Swapping residues in a minibinder against cytochrome c oxidase subunit 6

The target was mitochondrial cytochrome c oxidase subunit 6 from Hypocreales.

Target sequence: MQEAYCAEFLTNSPRSRFEKEFDGVQDVFELQRNLNNAFAYDLVPSPSVIAAALKAARRVNDFATAVRIFEGIKAKVDSKGQYDQYLQELKPLREELGVPLKEDLFAAEQK

Starting binder: PPPPKDRFTPEEQEEFLRQLRILARLIRREFAAQGEAGGISKRDALDIAFDLLMEARQSPEEWRALQAIIARADQ

Predicted starting complex, target first:
Amino acid sequence: MQEAYCAEFLTNSPRSRFEKEFDGVQDVFELQRNLNNAFAYDLVPSPSVIAAALKAARRVNDFATAVRIFEGIKAKVDSKGQYDQYLQELKPLREELGVPLKEDLFAAEQK
Amino acid sequence: PPPPKDRFTPEEQEEFLRQLRILARLIRREFAAQGEAGGISKRDALDIAFDLLMEARQSPEEWRALQAIIARADQ
Repeated sequence: MQEAYCAEFLTNSPRSRFEKEFDGVQDVFELQRNLNNAFAYDLVPSPSVIAAALKAARRVNDFATAVRIFEGIKAKVDSKGQYDQYLQELKPLREELGVPLKEDLFAAEQK
Repeated sequence: PPPPKDRFTPEEQEEFLRQLRILARLIRREFAAQGEAGGISKRDALDIAFDLLMEARQSPEEWRALQAIIARADQ
């Protein structure tokens, strides 16, 4: 019951509005502005909203923001398990787009 | 063959890493110059550099200023 409510809470409104906004993004500053708005709510943006944001990042050639989106999710979820669920749902898209996680990038740089 | 249009290229990743390395180096030098005990770790400098790059995206003016700093340091 509580888990079903939390899942619904994570995937609900204002999902379609943010998805449409990200679909219309044409530069890195618009992308950042829309991400700020989407993450300003108490709710973690749904996987479908995150997917739209990642596709927008690819469209405007913003690799850095694509990596940062996952940091934003990590900071906003209530648990590591919830974060792992987001990673699992978004993994096909992240791999398709070629987006590494920050920790993977930093592991190579700390040598 | 050219990568698919929807995939980030190795060149895009390397450009981001290049900017991170330069900024992290500048940050470590700044902390050392201020006499901070032990300075800061490479990881902490990378974390700060990452945050600076992202915060500069808030405005074209901040982005341009940060890019100028990186370009000067890259020489």

All structures and binding outcomes here were predicted by a model, and none was measured.

The first design carried F8K. The binder's Phe8, in a loop before helix 1, nestled among target residues including Ala57, Arg58, Phe63, Ala66, Leu97 and Val99, and shared a backbone hydrogen bond with Leu97. Computed binding went down sharply, and the binder could no longer be placed reliably. Burying a charge in this largely nonpolar pocket was probably too costly. The starting sequence remained the baseline.

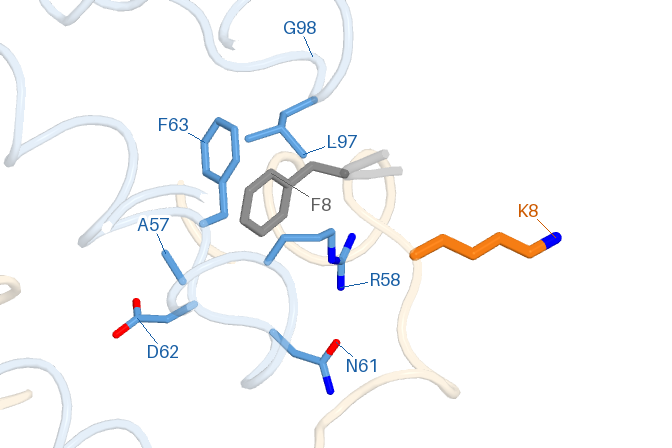
F8K overlaid on the earlier pose, with the old side chain gray, the new one orange and target residues, including Arg58, Phe63 and Leu97, blue. The close-ups each come from a single predicted structure, whose polar contacts are dashed; a bond that most other predictions lack is treated as absent in the text.

Next came D47F, in helix 2, where the binder's Asp47 formed a salt bridge with the target's Lys102. This design scored below the baseline. The ring lay against target Lys102 and Phe106, while binder Arg43 lost its contact with Phe106. The new packing apparently did not make up for the charge pair.

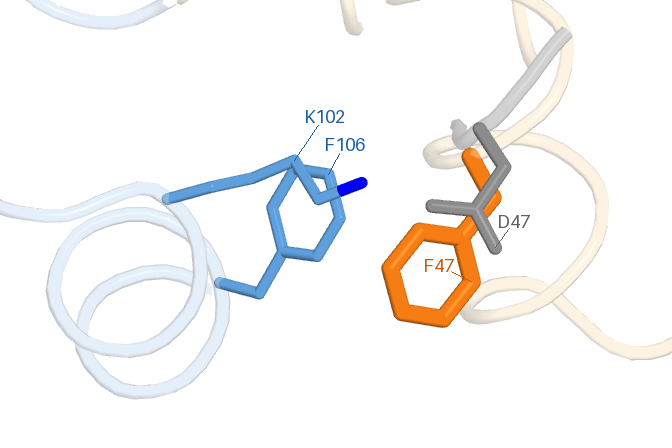
D47F beside target Lys102 and Phe106.

L20S replaced a helix 1 leucine that only grazed the target's Phe106. The ranking hardly moved. Serine made no lasting contact, but binder Phe16 and Leu17 now reached Phe106, which may have compensated.

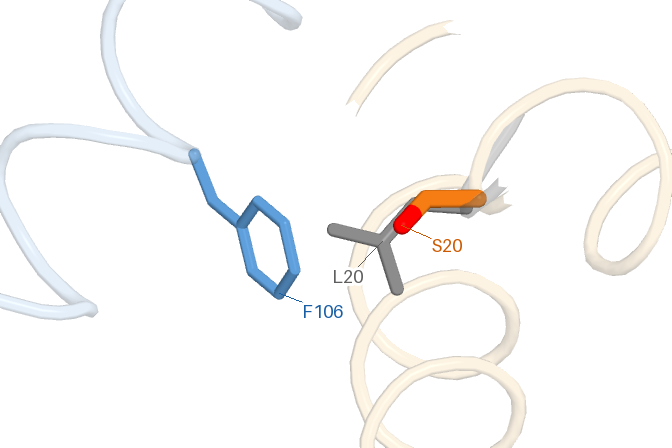
L20S near target Phe106.

L20K put lysine in place of that same leucine at the edge of target Phe106. It was predicted to bind much more weakly, and no trustworthy binding arrangement emerged. Since serine was tolerated, the likely trouble was lysine's charge or length rather than the loss of leucine.

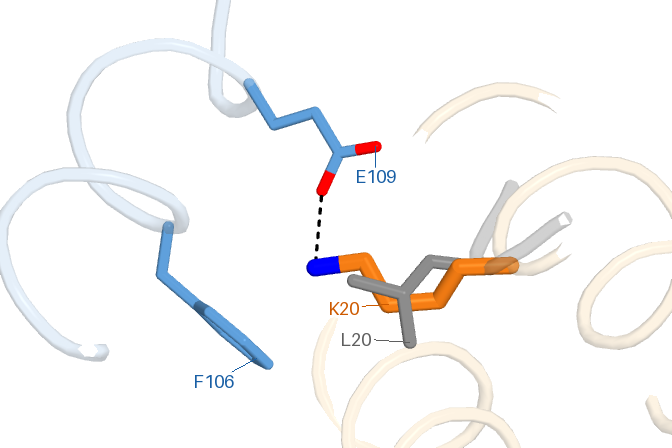
L20K with target Phe106 and Glu109.

In helix 3, P60N changed a proline resting on the target's Phe29. The design scored about level with the baseline and was not kept. Asparagine also lay against Phe29, suggesting that this contact did not require the proline ring.

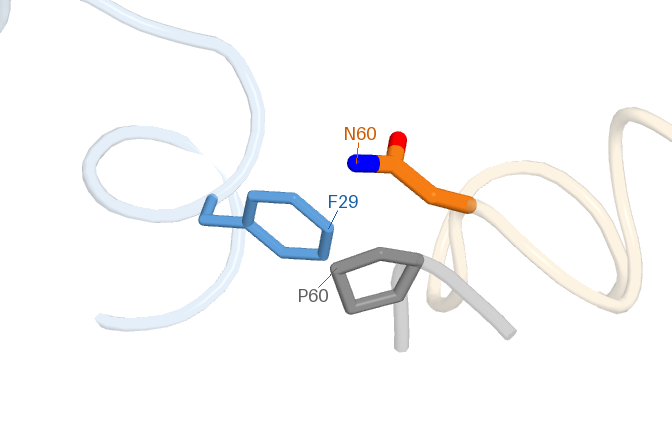
P60N next to target Phe29.

The binder's Trp63 also leaned on target Phe29 from helix 3, and W63L made it smaller. Computed binding went up, and this design became the baseline. Leucine kept the Phe29 contact, while binder Leu20 settled against target Phe106 and binder Arg57 gained a hydrogen bond to target Thr65. A less bulky hydrophobic group may have let the helices seat better.

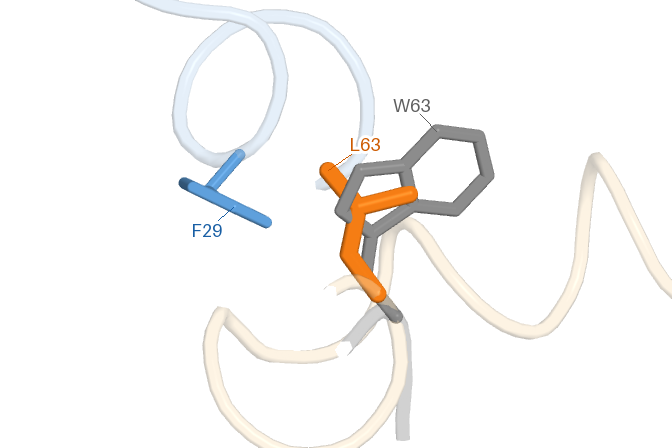
W63L beside target Phe29.

With Leu63 in place, R57H changed a helix 2 arginine that touched the target's Gln32, formed a salt bridge with its Asp62 and hydrogen bonded to its Thr65. Predicted binding was essentially unchanged, and the baseline stood. Histidine traded those contacts for target Ala64, while binder Phe50 reached target Glu71 and binder Gln58 reached target Arg68. These gains may have offset the lost polar bonds.

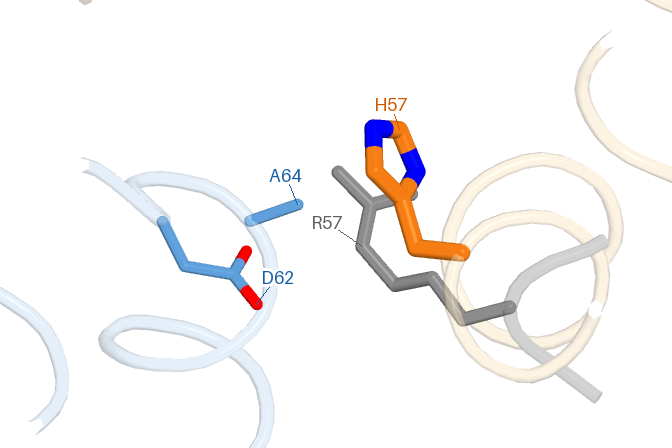
R57H with target Asp62 and Ala64, the old binder overlaid on the new pose.

L63V shortened the binder leucine that now sat against target Phe29. It ranked worse. Valine still touched Phe29, though binder Arg43 lost contact with target Gln110. With leucine ahead of both tryptophan and valine, the site seemed to prefer an intermediate size, and valine's beta branching also tends to suit helices poorly.

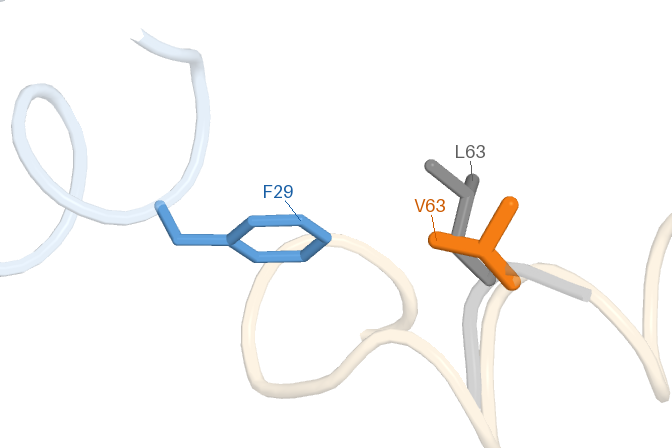
L63V next to target Phe29.

D74A removed a charge near the end of helix 3, where the binder's Asp74 had no consistent contact with the target. The swap was computed to be neutral and was not carried forward. Alanine stayed clear of the target too, which probably explains the indifference.

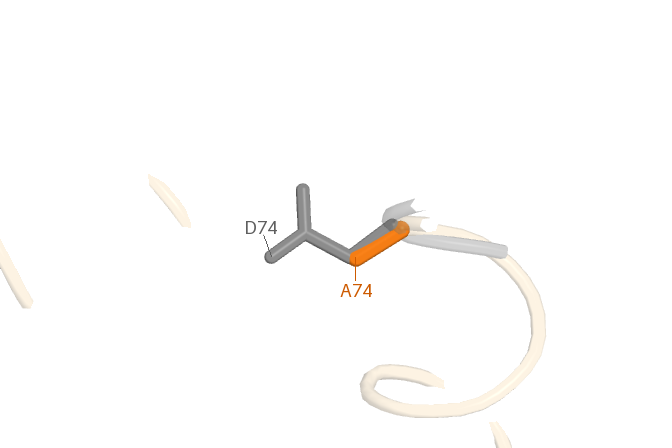
D74A, with no target residue near enough to draw.

F16S replaced a helix 1 ring that pressed against the target's Phe63, Ala64 and Leu105. Computed binding went down. Serine only brushed Phe63 and Ala64, and binder Gln13 also lost target Leu105. A salt bridge appeared between binder Asp51 and target Arg68, but it apparently could not make up for uncovering this hydrophobic patch.

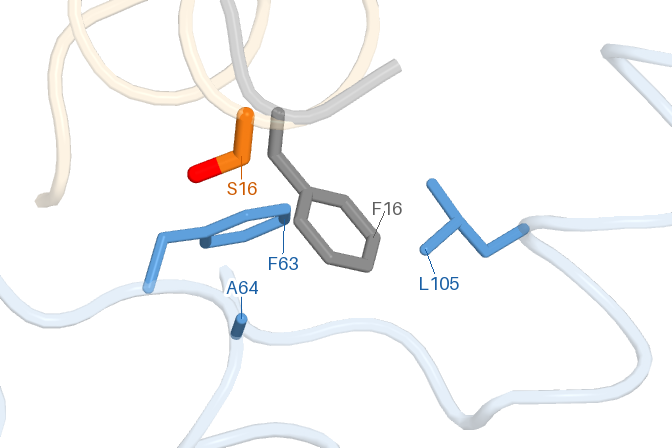
F16S among target Phe63, Ala64 and Leu105.

D47F was then tried on the Leu63 baseline, again replacing the aspartate paired with target Lys102. It scored far below that baseline. As before, the ring met target Lys102 and Phe106, and binder Arg43 came away from Phe106. Losses in both backgrounds suggested that this spot favored a negative charge over aromatic bulk.

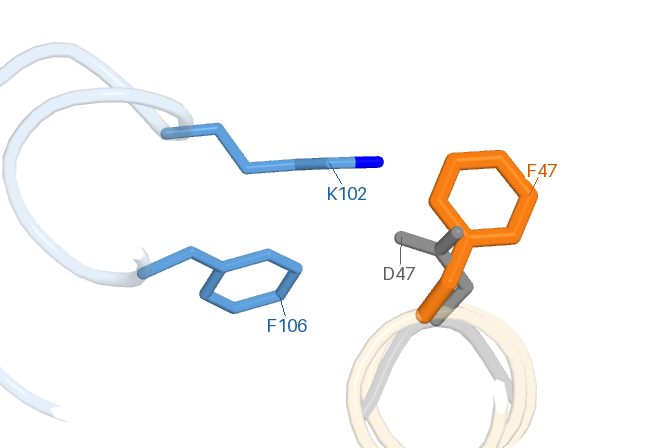
D47F in the Leu63 binder, with target Lys102 and Phe106.

P60L returned to the binder proline lying on target Phe29. This design was predicted to bind more weakly. Leucine touched the same ring and nothing shifted elsewhere, so the contacts offered no explanation. Asparagine had been tolerated, though on the earlier baseline, so leucine's bulk was one possible cause.

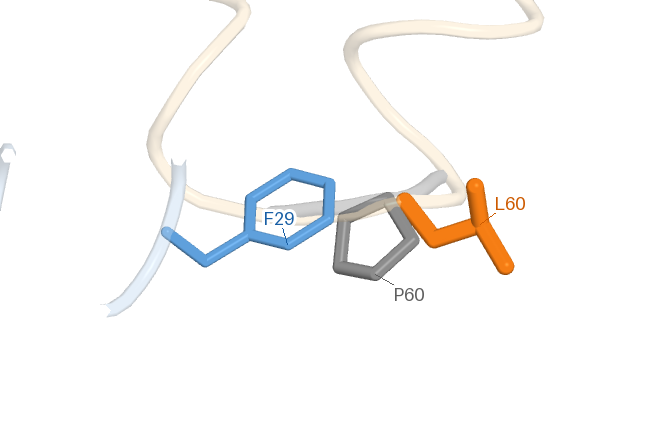
P60L beside target Phe29.

F50W enlarged a helix 2 ring seated among the target's Val67, Arg68, Lys102 and Phe106. It ranked about even, and phenylalanine stayed. Tryptophan kept the same partners, so the site seemed to have room for either aromatic. Elsewhere, binder Gln58 gained a hydrogen bond to target Asn36 as binder Arg57 lost its bond to target Thr65.

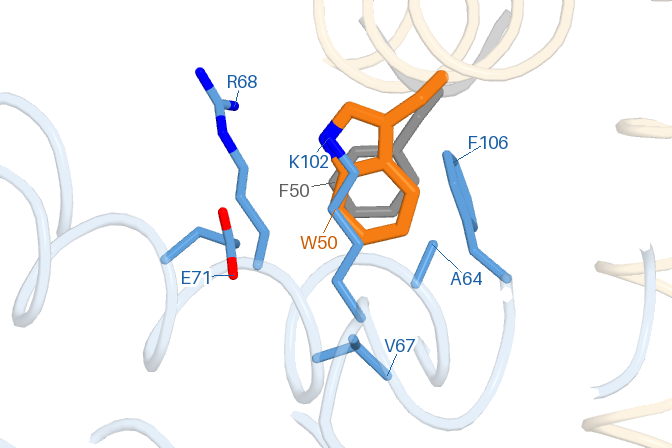
F50W among target residues including Val67, Arg68, Lys102 and Phe106.

S59M altered the loop between helices 2 and 3, where the binder's Ser59 just skimmed target Phe29. The swap was computed to be unfavorable. Methionine made no firmer contact, and the bond from binder Arg57 to target Thr65 disappeared. Serine often caps the start of a helix, so the swap may have unsettled helix 3.

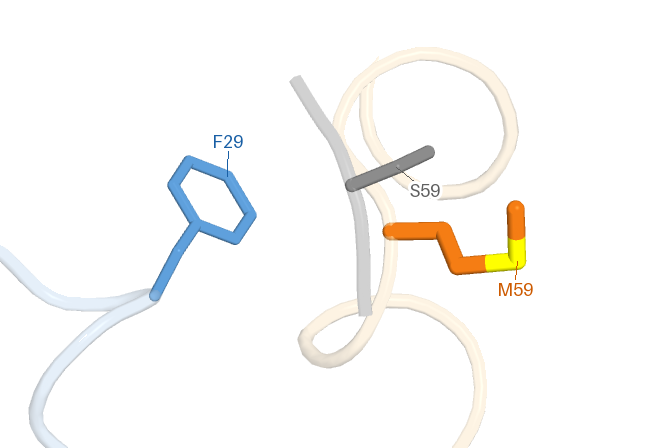
S59M near target Phe29.

T9Y changed the loop threonine just before helix 1, which had only a glancing contact with the target's Arg58. The design ranked worse than the baseline. Tyrosine hardly engaged Arg58 either. Binder Asp6 gained a backbone hydrogen bond to that arginine, while binder Arg57 lost its bond to target Thr65. The contacts gave no clear cause, though a lost helix cap was again plausible.

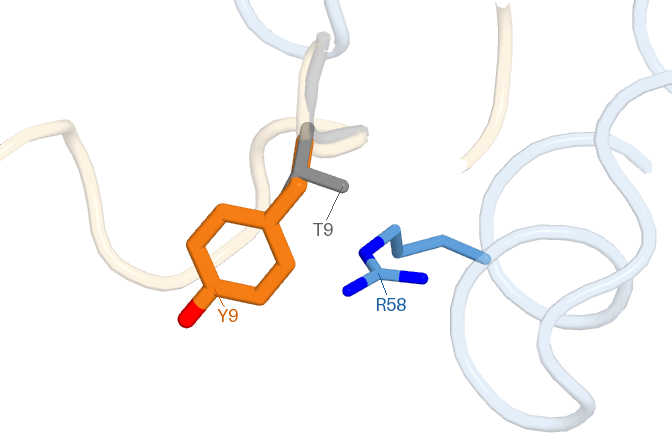
T9Y beside target Arg58.

Q67N shortened a helix 3 glutamine that made no persistent contact with the target. The design was predicted to bind more tightly and became the baseline. Asparagine made no lasting contact either, but along binder helix 2, Phe50 reached target Ala64, Met54 reached target Thr65, and Asp51 formed a salt bridge with target Arg68. The effect was presumably indirect, perhaps a small shift in how the helices sat together.

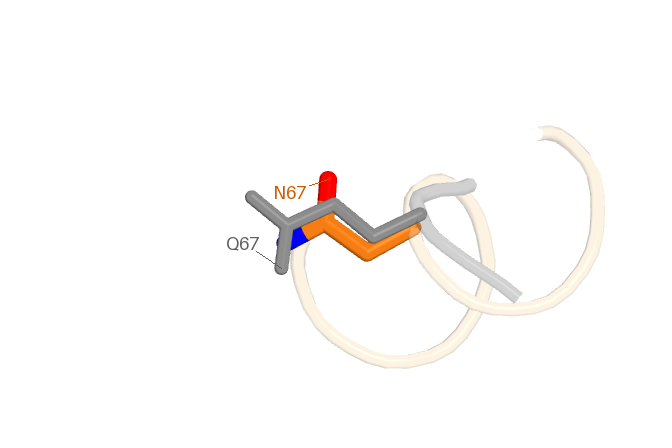
Q67N, with no target residue within drawing distance.

The best design overall combined W63L and Q67N. It ranked far better than the starting binder, and its interface was predicted with confidence.

Final binder: PPPPKDRFTPEEQEEFLRQLRILARLIRREFAAQGEAGGISKRDALDIAFDLLMEARQSPEELRALNAIIARADQ

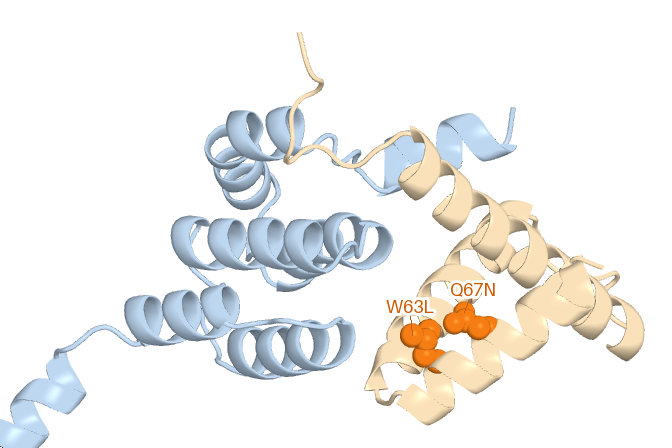
The final complex, with the target pale blue, the binder pale orange and binder Leu63 and Asn67 as orange spheres.

Overall, the predictions favored a binder with large hydrophobic side chains at positions 8 and 16, covering the target surface around Phe63, Leu97 and Leu105. On helix 2 they favored an acidic residue at 47 facing target Lys102, and accepted phenylalanine or tryptophan at 50 and arginine or histidine at 57. On helix 3 they preferred a medium-sized leucine at 63 against target Phe29, with asparagine at 67 away from the interface. The binder swaps they disfavored were lysine at 8 or 20, serine at 16, phenylalanine at 47, valine at 63, and bulkier replacements near the helix starts, namely tyrosine at 9, methionine at 59 and leucine at 60.